The starting design was a 112-residue nanobody (VHH) that sat across a helix and the neighbouring strands of its target, pyridoxamine 5'-phosphate oxidase from Chloroflexota. All structures and effects on binding described here were computed, not measured.

Target sequence: MWSSARLTEYIQRRLLQEKIIWVATVRPNGAPHLTPVWFVWHADRLYICISPTSRKARNLASNPRVALSLEDGRNVVIVEGVAEPANSEERASVAALFLDKYDWDILTDTTYTLLLRIVPEKFMAWGDEAQAEQNKKEVDKR

Starting nanobody, numbered sequentially rather than by an antibody scheme: EVQLVESGGGLVQAGGSLRLSCVASGITISGDTMAWYRQPPGNERDWVATINDEGTSYADSVKGRFTVSRDNAKNTLYLQMNSLEPEDTATYYCWDWLHPIWGQGTLVTVSS

A model of the two together, with the target as the first chain:
Amino acid sequence: MWSSARLTEYIQRRLLQEKIIWVATVRPNGAPHLTPVWFVWHADRLYICISPTSRKARNLASNPRVALSLEDGRNVVIVEGVAEPANSEERASVAALFLDKYDWDILTDTTYTLLLRIVPEKFMAWGDEAQAEQNKKEVDKR
Amino acid sequence: EVQLVESGGGLVQAGGSLRLSCVASGITISGDTMAWYRQPPGNERDWVATINDEGTSYADSVKGRFTVSRDNAKNTLYLQMNSLEPEDTATYYCWDWLHPIWGQGTLVTVSS
């Protein structure tokens, strides 16, 4: 749910720059599960590389709905969407992004072998930085 | 070599039934988290159903109409699809969450 071009640019900048995102998933019994992960933003998708035996992987296998939040509670960025296994074709390009962002070669990792892509359905952002982006747009219209 | 090979797709009229099979080779799927996904023409891939040691789960759009099961002796995953609707038209893929290789899929076409 994009409210303006500047807010969209702001959200994408934060997703490119920030190192940690918290991932909320749902257990089969409906109980929440929340953990931090490393991630990359690429081609309007968010990617995570996780252990296939982790609770979050099992949760997402049974219910692909996901909510994610960057760490800053004052300048909030939230993504809601659907997780799915990444396509084989994109693995190499996404791996290059993880290497650039974290010095982490996911292609050789033997623990975190599951690459997931999250297709966003809704973005939310608020706080002083988001407001400042909105205010710049109003002034520029004058 | 690990392979998942889907079969059983075809053309079916609305209201009909099909059973899809996914035969695994190079791995044993007993105990694994296994899933069916589908990709409608020109659209994103959608989750359909999952089976694991915690039970089965289904997307809302197929709940009550589709049943996922497996036969460990045949190393095969099944998707029984009943009361098919035109919106179920897609290429169907099976997936083993521990062995992330997609097969070629099997096409299901549901006509009005």

In the binder's CDR2, D53 formed a salt bridge with target R58, and E54 with target R55 and R58. Binder T50 and S57 hydrogen-bonded to the target backbone at A61 and S62, respectively. In CDR3, W97 lay against target L60, A61, L114 and L116, while W95 joined framework Y37 and W102 around target P85. Framework E44 paired with target R45 but also sat near the like-charged target E84.

In round 1, N52S+D53T weakened predicted binding. Binder N52 had only grazed target R58 and S62, whereas D53 had paired with R58. Neither new side chain kept a steady contact. The missing salt bridge was the likelier cause, although the replacements were not tested separately.

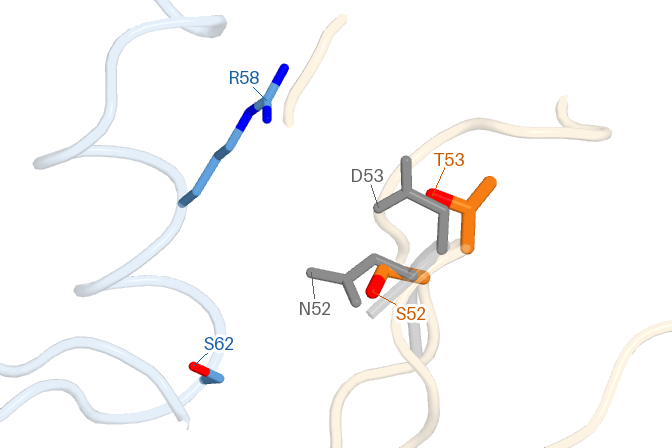
N52S+D53T near target R58 and S62, with old side chains in gray, new ones in orange and target residues in blue. Each close-up shows one of several predicted models, with close polar atoms joined by dashes; some don't hold up in repeat predictions, and the text doesn't count them.

Round 2 brought S57A+P100A, and the modelled interaction got stronger. Binder A57 still rested on target S62, without serine's hydrogen bond, and A100 lost proline's marginal contact with target T113. These contacts did not explain the gain. The variant became the parent sequence, the base for subsequent edits.

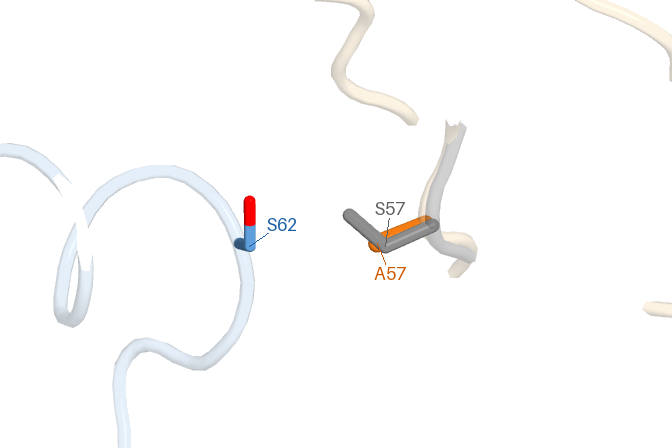
S57A beside target S62.

With D53E+L98Y in round 3, predicted binding was weaker. Binder E53 kept the salt bridge to target R58, but its neighbour E54 lost its own, and Y98 lay on target T53 where leucine had met P52. The longer acid may have disturbed the charge pairing, or tyrosine may have been too bulky.

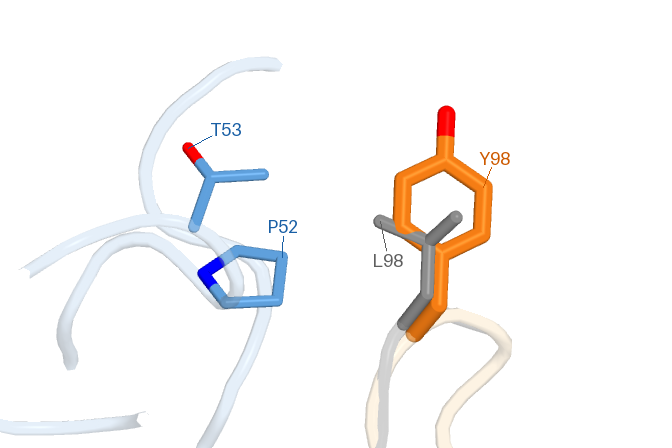
L98Y with target P52 and T53.

D53W+E54Q, in round 4, was expected to reduce affinity sharply. It removed both acids that had engaged target R55 and R58, and the binder could no longer be placed reliably. Neither tryptophan nor glutamine can balance an arginine's charge, which probably contributed.

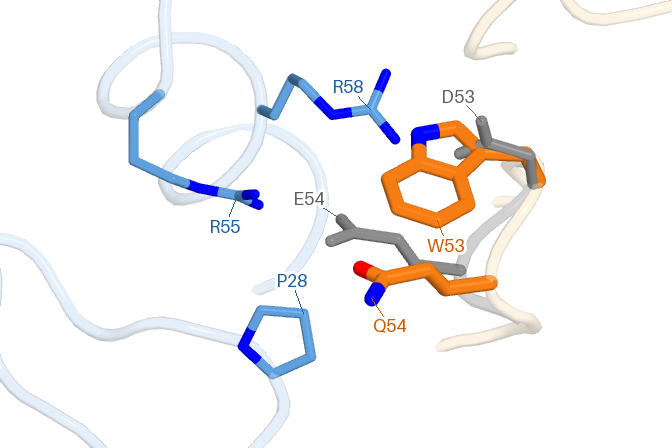
D53W+E54Q overlaid on the parent's pose, with target P28, R55 and R58.

Round 5 tried D32N+E54R, which made predicted binding much weaker and left the pose uncertain. Binder D32 had made no lasting contact, so suspicion fell on E54R, which would put a positive charge opposite target R55 and R58.

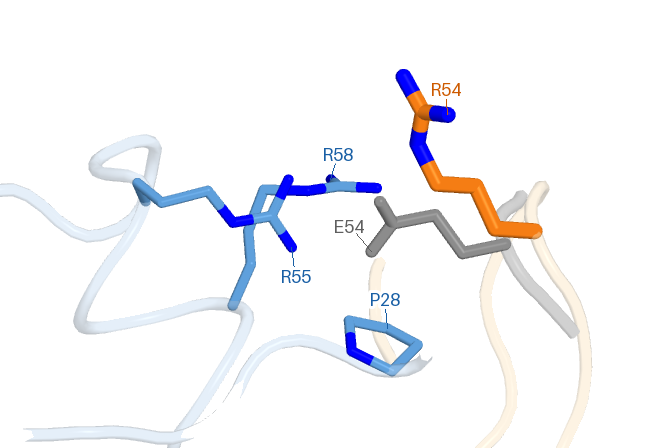
E54R overlaid on the parent's pose, with target P28, R55 and R58.

In round 6, T50Q+W95M left the modelled interaction about as strong as before. The binder shifted, with Q50 hydrogen-bonding to the backbone of target L60 as well as A61, and leaning on P64. Binder M95 retained target P85 but gave up L114, while Y37 left target P85 for a hydrogen bond to E84. Gains and losses may have cancelled, and the parent sequence stayed unchanged.

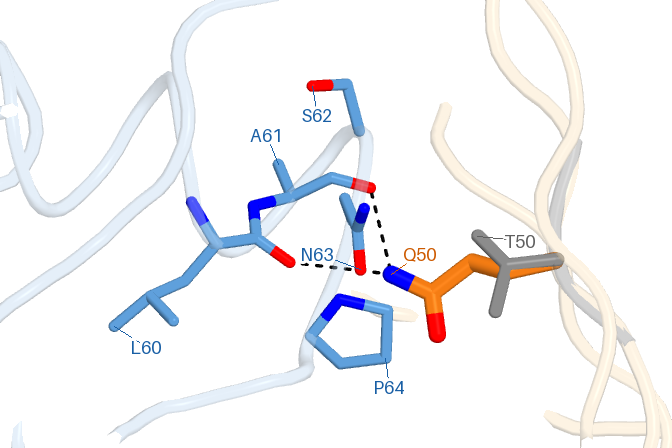
T50Q with target L60, A61, S62, N63 and P64, the old binder superimposed on the new pose.

Round 7, D53S+E54D, gave weaker predicted binding. Neither position held its salt bridges to the target arginines. Aspartate preserved the charge at binder position 54 but is one methylene shorter than glutamate, suggesting that reach mattered along with charge.

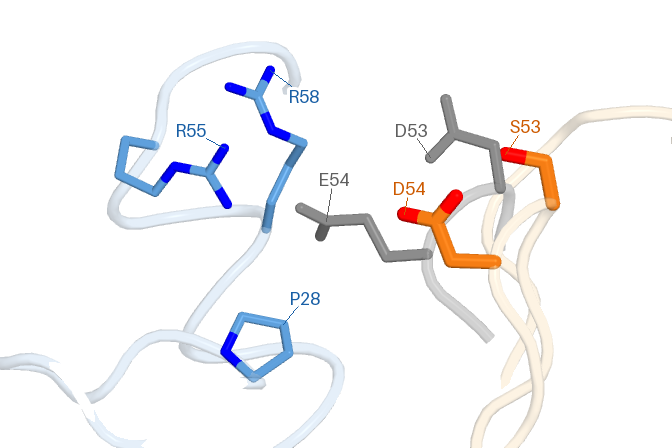
D53S+E54D near target P28, R55 and R58.

W95V+L98G, in round 8, was expected to enhance affinity. Binder V95 still touched target P85 but not L114, and G98 only brushed target P52 and L114. The framework contacts also changed: binder Y37 moved from target P85 onto E84 and hydrogen-bonded to the A83 backbone, and binder R45 gained a salt bridge with target E84. Binder E44 was no longer close to that acid, though it lost a bridge to target R117. Less bulk in CDR3 may have let the framework settle more favorably. Both replacements entered the parent sequence.

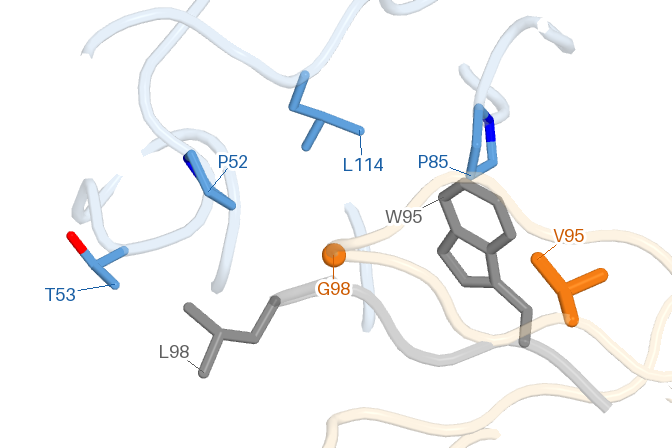
W95V+L98G with target P52, T53, P85 and L114.

Under T50A+E54D in round 9, the modelled interaction got much weaker. Alanine lacked the hydroxyl with which binder T50 could bond to the target A61 backbone, and D54 again failed to engage the arginines. Binder D53 also lost target R58, and binder W47 and A57 came off target S62, so the whole region appeared to loosen.

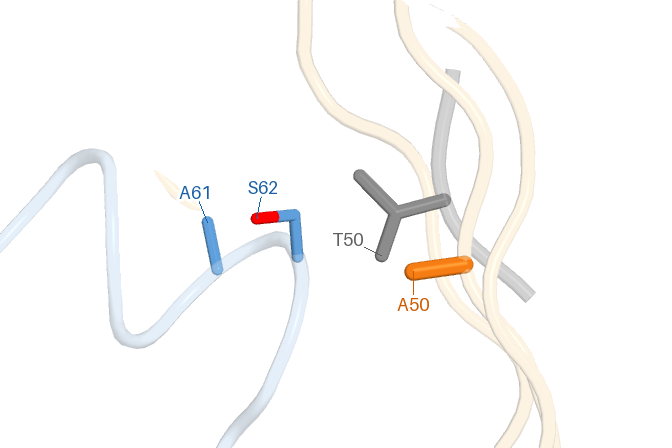
T50A beside target A61 and S62.

Round 10 introduced D53N+V95Y, and predicted binding weakened. Neutral N53 on the binder lost the bridge to target R58. Binder Y95 touched target P85 and L114, as tryptophan had, and the framework contacts gained in round 8 reverted. This supported a link between bulk at position 95 and framework seating, though either replacement could have caused the decline.

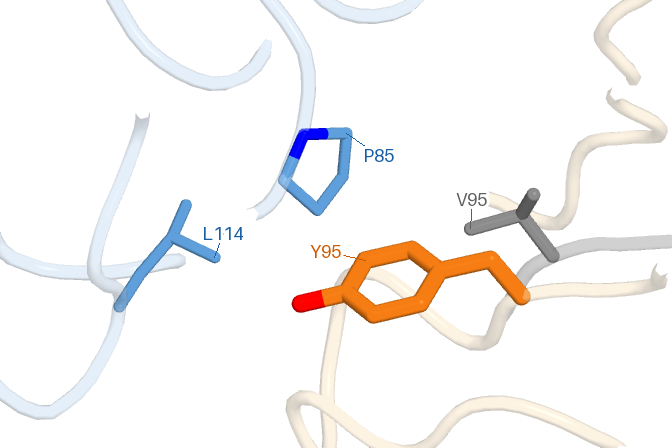
V95Y with target P85 and L114.

N52D alone, in round 11, was expected to reduce affinity greatly. Binder N52 had scarcely touched the target and D52 made no stable contact, yet the bridges from binder D53 to target R58 and from E54 to target R55 disappeared. A third consecutive acid may have distorted the loop by repelling its neighbours, despite the positive surface nearby.

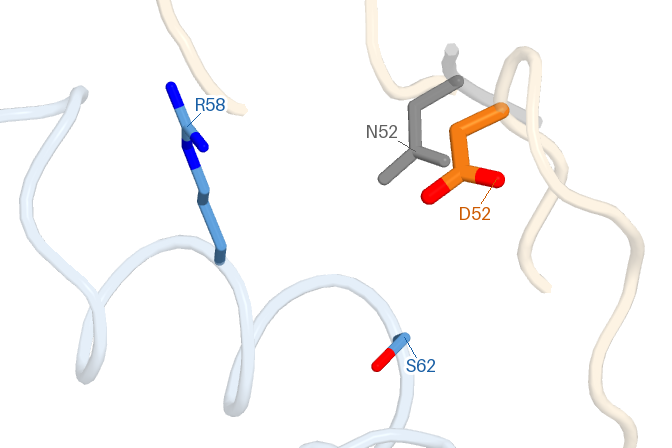
N52D near target R58 and S62.

In round 12, G98R made the modelled interaction weaker. The arginine merely skimmed target P52 and T53, although binder E44 regained its bridge to target R117. The contacts gave no clear cause; the long, charged side chain may have been costly to accommodate without a partner.

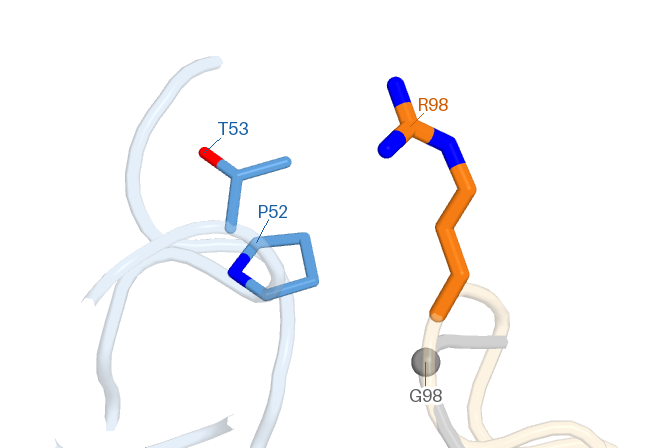
G98R near target P52 and T53.

Round 13 tested A57F, and predicted binding was stronger. Binder F57 kept the contact with target S62 and extended to P28, while the bridge from binder E44 to target R117 returned. Aromatic rings stack well against proline, so the added contact plausibly supplied the gain. F57 was carried into the parent sequence.

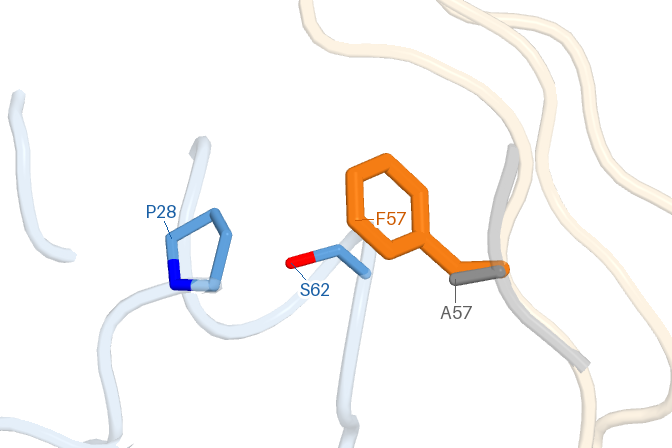
A57F with target P28 and S62.

With F57D+W97L in round 14, the modelled interaction became far weaker, and no dependable pose emerged. Binder F57 had covered target P28 and S62, and W97 had spanned target L60, A61, P85, L114 and L116. Leucine was probably too small for that hydrophobic patch, but its effect could not be separated from the new charge at position 57.

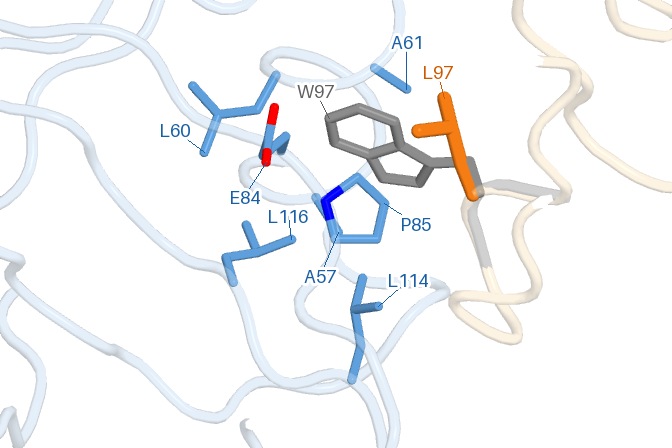
W97L overlaid on the parent's pose, with target residues including L60, A61, P85, L114 and L116.

Round 15, T50H+W97F, weakened predicted binding severely, and the binder's placement was again uncertain. Phenylalanine offered the target patch less surface than tryptophan, while histidine may not have fitted where threonine met target A61. Either could have been responsible.

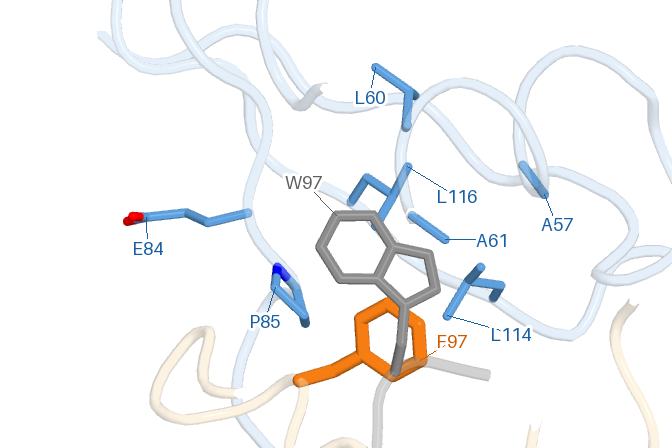
W97F with target residues including L60, A61, P85, L114 and L116.

F57E, in round 16, was expected to reduce affinity substantially. Binder E57 lost target P28 and made only glancing contact with S62, N63 and R65. Binder T50 lost its hydrogen bond to target A61, and W47 slid from target S62 to R65 and V82. Since serine, alanine and phenylalanine had all been accommodated, a carboxylate seemed poorly suited to this spot.

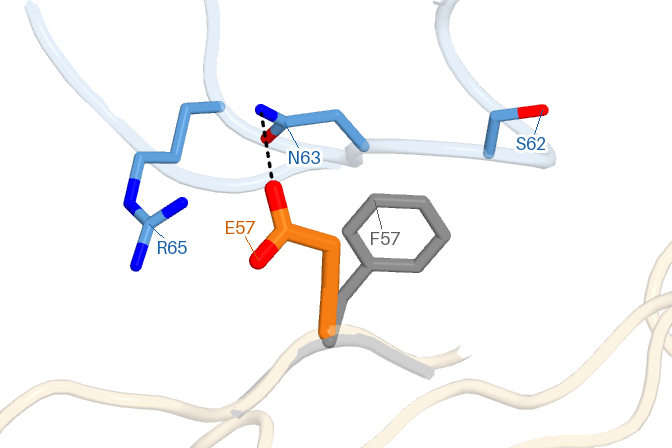
F57E with target S62, N63 and R65, the old binder superimposed on the new pose.

In round 17, F57D+W97I left predicted binding much weaker, with no reliable model of the complex. Isoleucine, like leucine, was unlikely to cover the surface that binder W97 had. However, round 16 suggested that an acid at position 57 could account for a large loss by itself.

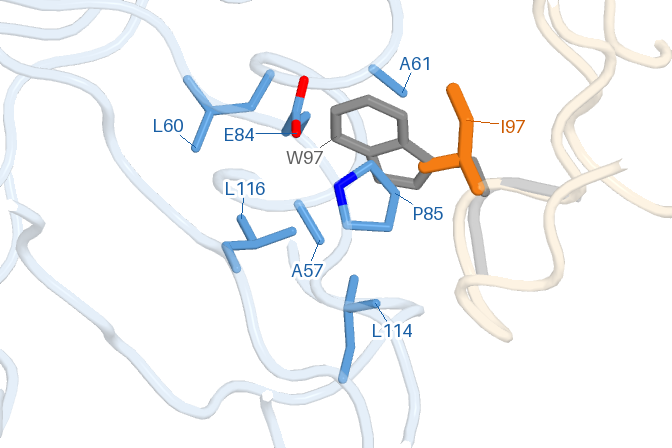
W97I overlaid on the parent's pose, with target residues including L60, A61, P85, L114 and L116.

The best design came from round 13 and carried S57F+W95V+L98G+P100A relative to the start. Its predicted binding was far stronger than the starting design's, and its interface was modelled with confidence.

Final sequence: EVQLVESGGGLVQAGGSLRLSCVASGITISGDTMAWYRQPPGNERDWVATINDEGTFYADSVKGRFTVSRDNAKNTLYLQMNSLEPEDTATYYCVDWGHAIWGQGTLVTVSS

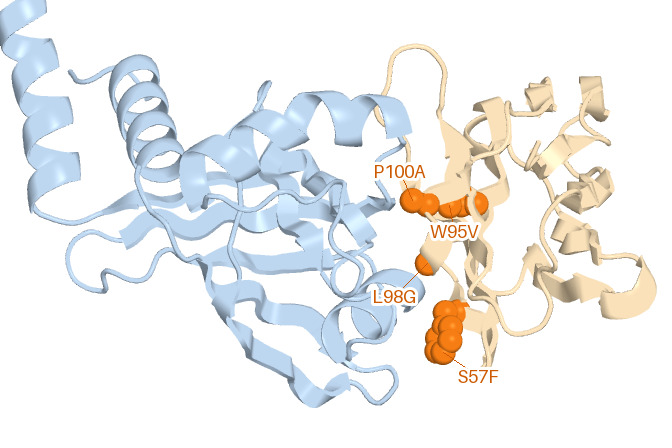
The whole final complex, with the target in pale blue, the binder in pale orange and side chains that differ from the start as orange spheres.

Against this target, the predictions favored a binder with aspartate at 53 and glutamate at 54 facing target R55 and R58, next to a neutral asparagine at 52. They favored phenylalanine at binder position 57 against target P28 and S62. Binder T50, bonded to the target A61 backbone, and W97, on the hydrophobic patch around target L60, L114 and L116, appeared worth keeping, though neither was changed alone and glutamine at 50 was tolerated alongside W95M. Valine at 95 with glycine at 98 was preferred, apparently helping framework Y37 and R45 engage target A83 and E84. The predictions argued against acids at binder positions 52 and 57, altered charge or length at 53 and 54, bulky side chains at 95 and 98, and probably anything smaller than tryptophan at 97.